# A minibinder against Pseudoalteromonas acyloxyacyl hydrolase

Target, acyloxyacyl hydrolase (possibly a single domain): MQNLIGDARFYFETSVNMWEYRHGDKTQSNLVLAMSPVLQFPAFSFNNTPFYVEAGIGVSLIDETQFAGKNISTHYQFEDRIGLVADFGHTNIALRVIHYSNAGFKEPNPGLNFLTLSVAKRF

Starting binder, 70 residues: LHFSPEQIKLFREAAKVFIAAAKGEISLEEVLEAMKKFNEEDPLAQPAIHFSNEPGLKTIRELLEEAENQ

Structure prediction before any mutation:
Amino acid sequence: MQNLIGDARFYFETSVNMWEYRHGDKTQSNLVLAMSPVLQFPAFSFNNTPFYVEAGIGVSLIDETQFAGKNISTHYQFEDRIGLVADFGHTNIALRVIHYSNAGFKEPNPGLNFLTLSVAKRF
Amino acid sequence: LHFSPEQIKLFREAAKVFIAAAKGEISLEEVLEAMKKFNEEDPLAQPAIHFSNEPGLKTIRELLEEAENQ
Repeated sequence: MQNLIGDARFYFETSVNMWEYRHGDKTQSNLVLAMSPVLQFPAFSFNNTPFYVEAGIGVSLIDETQFAGKNISTHYQFEDRIGLVADFGHTNIALRVIHYSNAGFKEPNPGLNFLTLSVAKRF
Repeated sequence: LHFSPEQIKLFREAAKVFIAAAKGEISLEEVLEAMKKFNEEDPLAQPAIHFSNEPGLKTIRELLEEAENQ
């Protein structure tokens, strides 16, 4: 643990996201395009599977500014994320919390939050 | 990074389920059911479809070494 930053993995994530909000009988979808620099820090291993804690801060474009009962004011939003990634080699599985905010550039700015579970494969 | 205490608590609870699944203590079906309950009980937890590029990752040390050798 002496060189935490040097042992971190780094990449720029570009993503296409379809966020869904379900409340009662209603379902609302929102398309998000995002680009975020991401750092992944080694956390622990279990059964020879390395786990990483990740953090990222980036930018996004969100299709609908009225979403999940909120007015987020702008199509541009900053994307903040933290996550836990299990790296199985050719496949990884990740749990993330993702937050979108316009950083107060235009009010109202209530923010949007998502808890996600993902599967990714490396080729 | 701007995460509320409520968001951190949600992540911590969900991480317990995620880690338990990785240890084999619960099944994938149990994980998916727990995620659905988090999403139903907390408006901050919403299901999503996410596609991203996740190329083979290099450490910061590896990237710096490559830059020095160029």

The site consists mostly of β-strands. The binder's first two helices cover a hydrophobic face that includes target Leu95, Leu115 and Leu117. Its strand pairs with the target backbone at Val16 and Met18, and the following loop and third helix reach target Ile5 through Tyr11. All structures and binding effects described here are computed, and none has been measured.

Each round mutates the reference, meaning the best design so far, and is compared with it. Mutated residues always belong to the binder.

## The amino terminus and the loops flanking the strand

Round 1 puts serine in place of His2, which grazes target Asp80 and His99, and isoleucine in place of Phe3, which rests on target Asp80, Arg81, Ile82, Val97 and His99. Predicted affinity is about the same, so the starting design remains the reference. Ser2 stays peripheral and Ile3 keeps every partner except His99, suggesting that a smaller hydrophobic residue suffices here.

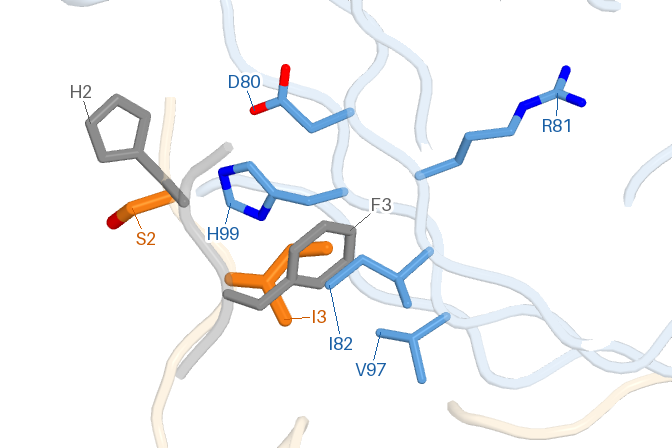
Serine in place of His2 and isoleucine in place of Phe3 near target Asp80, Ile82 and His99, with old side chains gray, new ones orange and target residues blue. Only one of the repeated predictions is pictured each time, with dashes for its possible hydrogen bonds; a bond that most other predictions lack is treated as absent in the text.

Round 2 tries arginine in place of Glu54, which lies just within reach of target Tyr11 and Arg122. Computed binding holds level, and the mutation is not kept. Arg54 hydrogen-bonds to target Tyr11 and forms a salt bridge with target Glu13, but repulsion from target Arg96 may cancel the benefit.

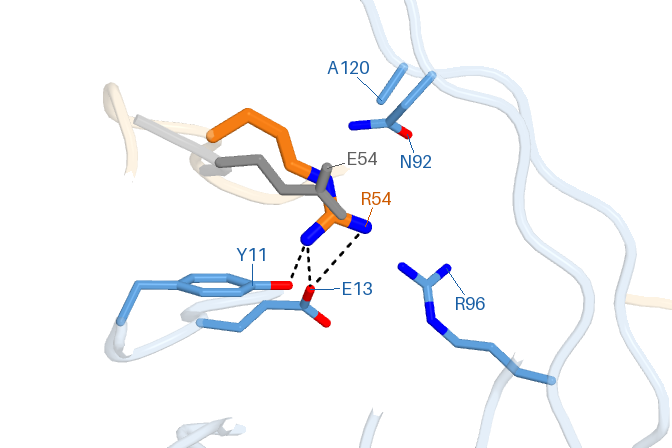
Arginine in place of Glu54, with target Tyr11, Glu13 and Arg96.

Round 3 has valine in place of Leu44, a neighbor of target Asn113. Predicted affinity hardly moves, and leucine stays. Val44 leans on target Phe114 instead, while gains and losses elsewhere appear to balance.

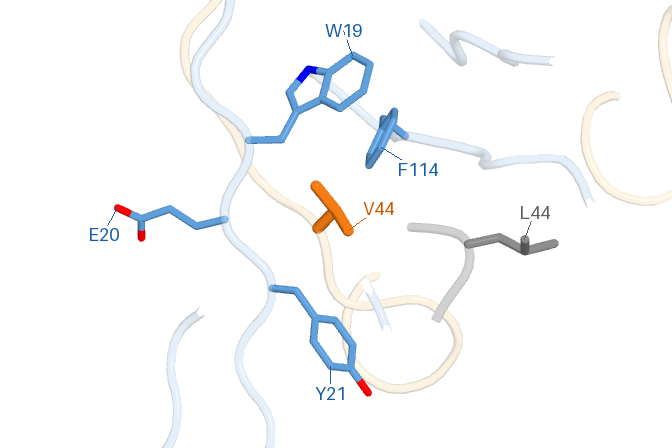
Valine in place of Leu44 near target Tyr21 and Phe114, with the old binder overlaid on the new pose.

## The strand edge and the helical contacts

Round 4 introduces tryptophan in place of both Ser52, which sits against target Glu13 and Ser15, and Leu57, which skims target Arg9 and Arg122. Computed binding goes down. The variant cannot be placed reliably. Crowding at the small serine's position is plausible, but the two mutations cannot be separated.

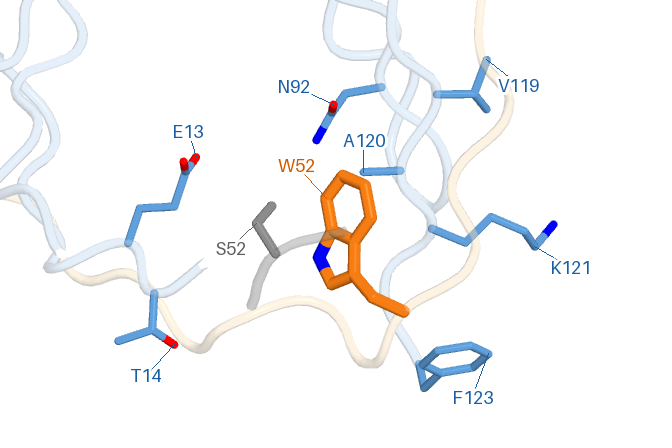
Tryptophan in place of Ser52, overlaid on the earlier pose beside target Glu13, Lys121 and Phe123.

Round 5 combines arginine in place of Phe18 with isoleucine in place of Lys58. Phe18 nestles among target Phe51, Leu84, Ala86, Ile93, Ala94, Leu95 and Leu117, while Lys58 shares a backbone hydrogen bond with target Phe10. Predicted affinity is much lower, with no dependable model of the complex. A charge in that hydrophobic patch is the likelier cause, though Ile58 may contribute.

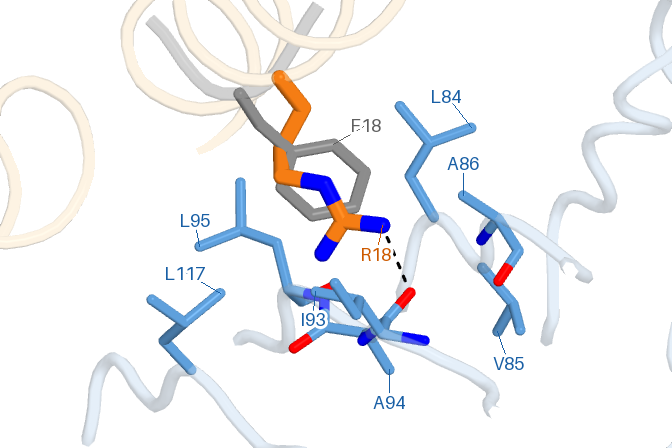
Arginine in place of Phe18, among target Leu84, Ile93, Leu95 and Leu117.

Round 6 sets phenylalanine in place of Thr59, which touches target Asp7. Computed binding drops. The new contacts are uncertain, but a large nonpolar ring may fit poorly beside the aspartate.

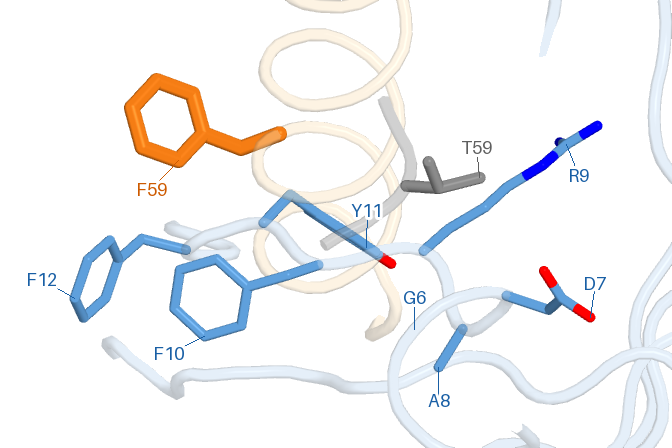
Phenylalanine in place of Thr59, overlaid on the earlier pose along target Gly6 to Phe12.

Round 7 puts proline in place of Met35, through which the second helix meets target Leu95, Leu115 and Leu117. The result is lower predicted affinity and an unresolved binding mode. Proline lacks methionine's reach and a backbone amide hydrogen, so it probably disturbs both packing and helix.

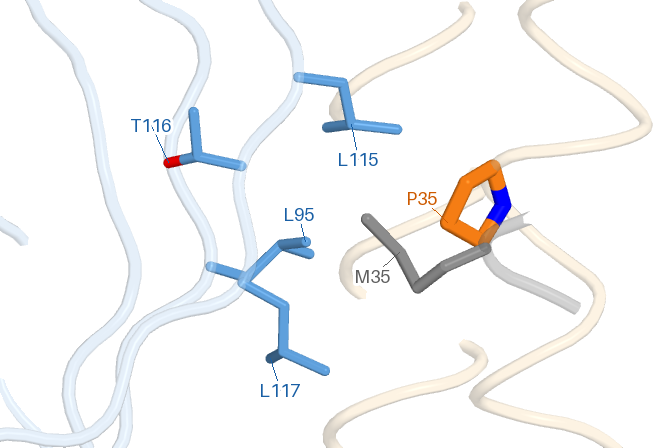
Proline in place of Met35, facing target Leu95, Leu115 and Leu117.

Round 8 tests leucine in place of Arg61, which lies against target Gly6, bonds to its backbone and forms a salt bridge with target Asp7. Computed binding falls. No trustworthy structure emerges, but leucine cannot make the salt bridge, a likely reason for the loss.

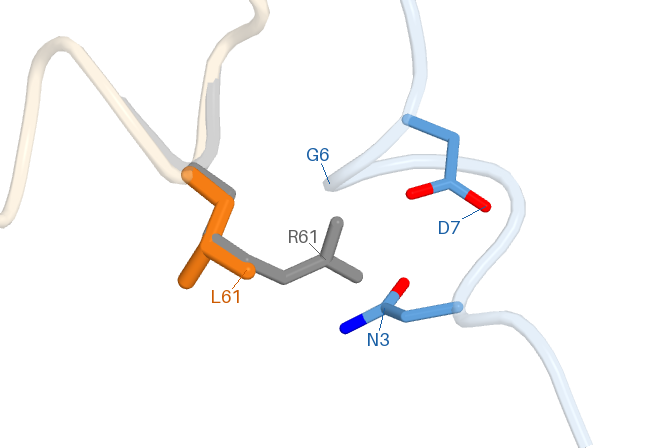
Leucine in place of Arg61, near target Asn3, Gly6 and Asp7.

Round 9 pairs isoleucine in place of Phe18, in the hydrophobic patch around target Leu95, with valine in place of Lys23, which contacts target Phe46. Predicted affinity is lower, and the starting design is still the reference. The binder's placement is doubtful. Isoleucine may cover the patch less fully than an aromatic ring, although Val23 could also be responsible.

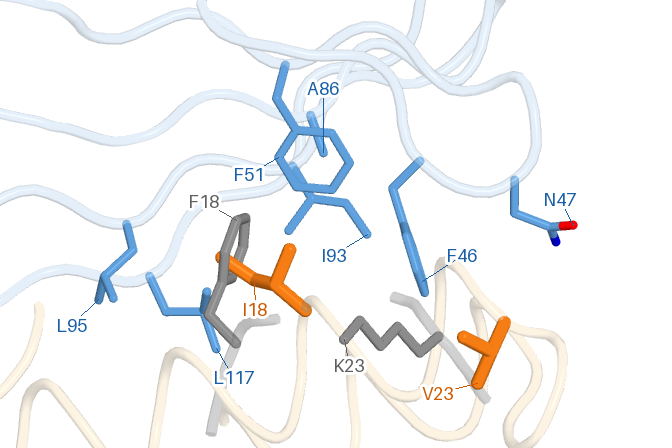
Isoleucine in place of Phe18 and valine in place of Lys23, with target Phe46, Phe51 and Leu95.

## The strand and its surrounding contacts

Round 10 brings methionine in place of Leu1, which lies on target Ile57, Asp80 and Ile82, and threonine in place of His50, which hydrogen-bonds to target Asn17. Computed binding goes up, and both mutations enter the reference. Thr50 keeps the hydrogen bond and also fits against Asn17. The amino terminus shifts, with Met1 meeting target His99 and binder His2 and Phe3 reaching target Asn113. Threonine's preference for strands may help, but neither mutation is tested alone.

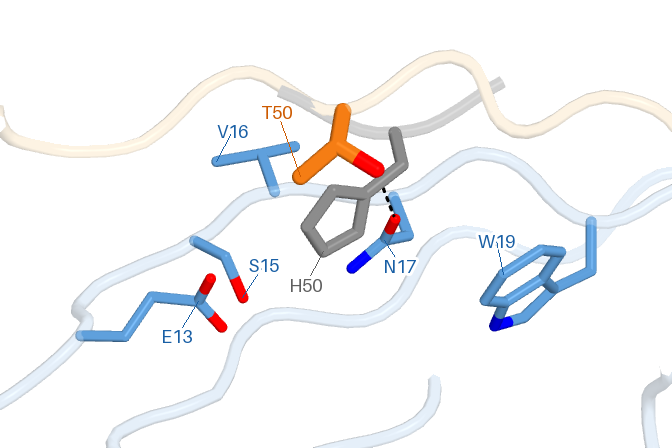
Threonine in place of His50, beside target Ser15, Asn17 and Trp19.

Round 11 tries tyrosine in place of Pro55, which rests against target Tyr11. Predicted affinity is far lower. Tyr55 lies against target Phe12 and bonds to its backbone, and the binder's amino terminus rearranges. Proline's restraint on the loop may matter more than these new contacts.

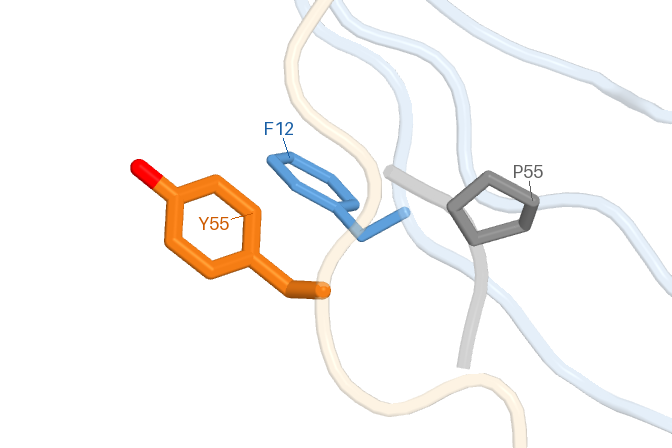
Tyrosine in place of Pro55 at target Phe12, with the old binder overlaid on the new pose.

Round 12 puts valine in place of Ala14, a first-helix residue touching target Leu95. Computed binding goes down sharply. Val14 also reaches target Leu115, but binder Leu10 and Ala45 both lose that partner. The branched side chain may act as a wedge in a space sized for alanine.

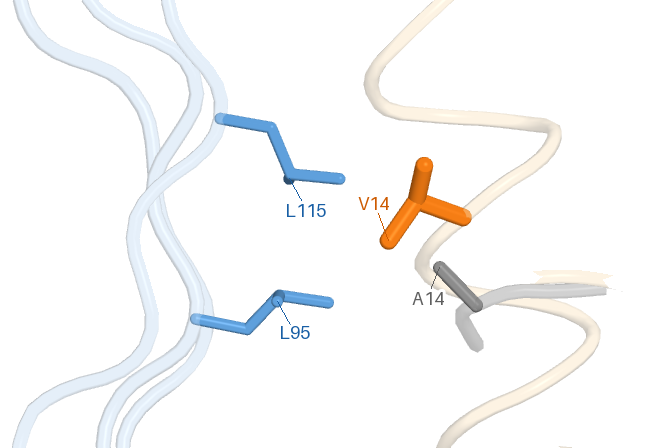
Valine in place of Ala14, against target Leu95 and Leu115.

Round 13 combines valine in place of Gln46 with methionine in place of Phe51. Gln46 touches target Trp19 and Phe114 and hydrogen-bonds to the backbones of target Glu20 and Leu115. Binder Phe51 pairs with target Val16 through the backbone. Predicted affinity is much lower, and the complex is too uncertain to inspect. Losing glutamine's side-chain hydrogen bond, the aromatic ring, or both could explain it.

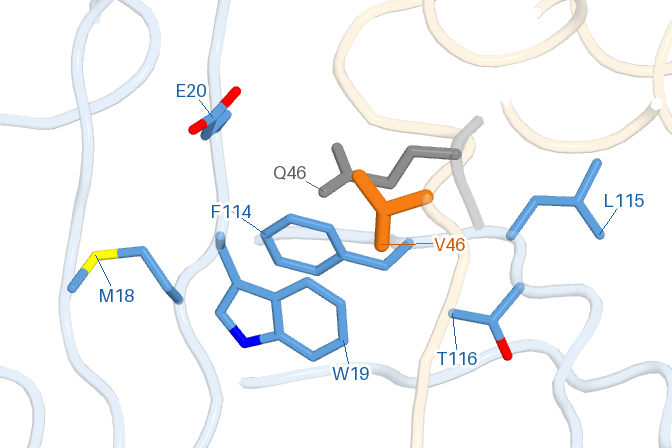
Valine in place of Gln46, with target Trp19, Glu20 and Phe114.

Round 14 has aspartate in place of Asn39, which brushes target Arg22, and methionine in place of Thr59, next to target Asp7. Computed binding falls steeply, leaving no credible bound structure. As in round 6, a larger residue at position 59 may fit badly, but the added charge at position 39 could also matter.

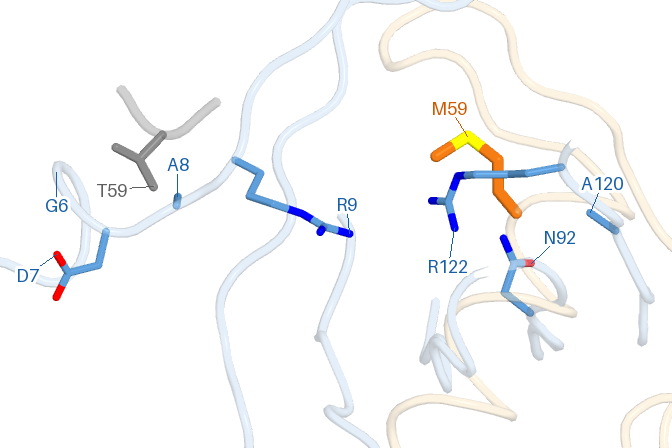
Methionine in place of Thr59, overlaid on the earlier pose near target Asp7, Ala8 and Arg9.

## Around the two ends of the strand

Round 15 returns to valine in place of Leu44. In this reference, the leucine contacts target Asn113 and Phe114 and shares a backbone hydrogen bond with target Leu115. This time predicted affinity is lower. Val44 only grazes its neighbors, and backbone bonds disappear both there and between binder Ala48 and target Leu117. The contrast with round 3 suggests that leucine now has more to lose.

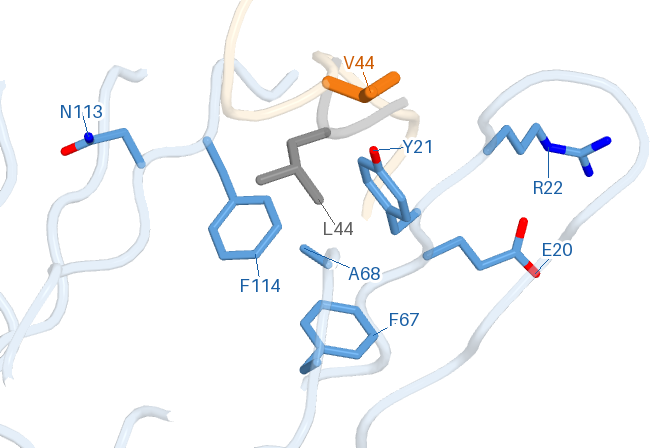
Valine in place of Leu44, near target Tyr21, Asn113 and Phe114.

Round 16 sets glutamate in place of Pro47, which has only faint contact with target Leu117. Computed binding goes down by a large margin. Glu47 gains a backbone bond to target Glu20 and a salt bridge with target Arg22, so its own contacts do not explain the result. Proline may help set the strand's shape.

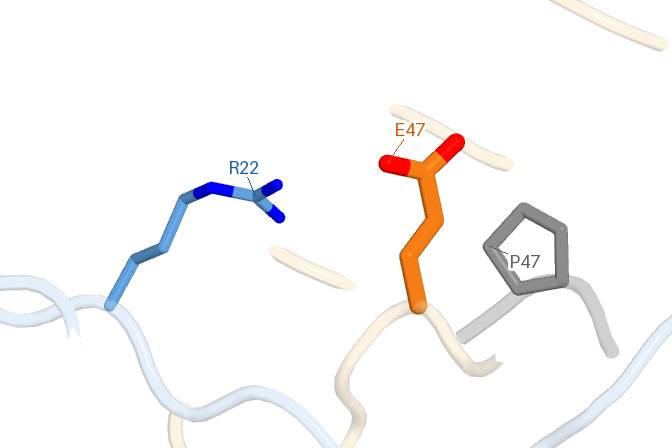
Glutamate in place of Pro47 at target Arg22, with the old binder overlaid on the new pose.

Round 17 introduces glutamate in place of Leu57, which skims target Arg9 and Arg122. Predicted affinity is much higher, and this variant becomes the reference. Glu57 makes only slight contact with Arg9, while binder Gln46 gains a backbone bond to target Leu117 and loses touch with target Trp19. Direct contacts explain little, though a negative charge may suit the nearby arginines better than leucine does.

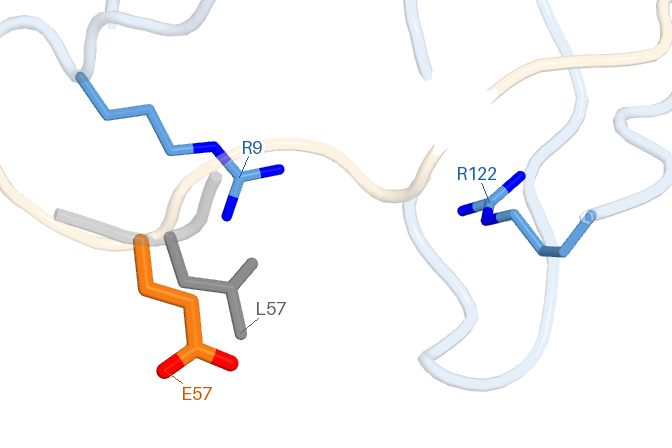
Glutamate in place of Leu57, with target Arg9 and Arg122.

## What the target wants from a binder

The best design overall: MHFSPEQIKLFREAAKVFIAAAKGEISLEEVLEAMKKFNEEDPLAQPAITFSNEPGEKTIRELLEEAENQ

It carries methionine in place of Leu1, threonine in place of His50 and glutamate in place of Leu57. Its predicted affinity is much higher than the starting design's, and its interface is modelled with confidence.

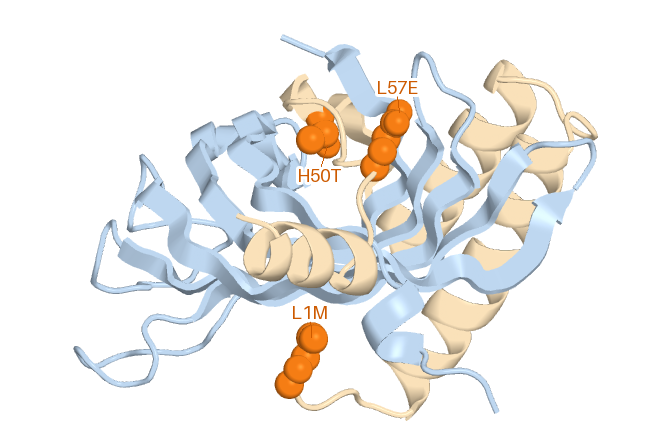
The whole final complex, with the target pale blue, the binder pale orange and side chains that differ from the start as orange spheres.

The predictions favor close hydrophobic packing over target Leu95, Leu115 and Leu117, with a broad aromatic ring at binder position 18, a small alanine at 14 and methionine at 35. They also favor extensive backbone pairing. Binder Leu44, Gln46, Ala48, Thr50 and Ser52 bond along target Leu115 to Phe123, while binder Phe51 and Asn53 bond to target Val16 and Thr14. Threonine suits position 50, although its predicted gain comes together with Met1.

Complementary charge appears useful, with binder Glu57 near target Arg9 and binder Arg61 against target Asp7. Binder positions 2, 3 and 54 tolerate the mutations tried in the starting design. The predictions argue against replacing Pro47 or Pro55, shortening a well-engaged Leu44, putting proline at 35, or adding bulk at 14 or 59. Paired mutations also suggest, less firmly, avoiding charge at 18, valine at 46 and bulk at 52.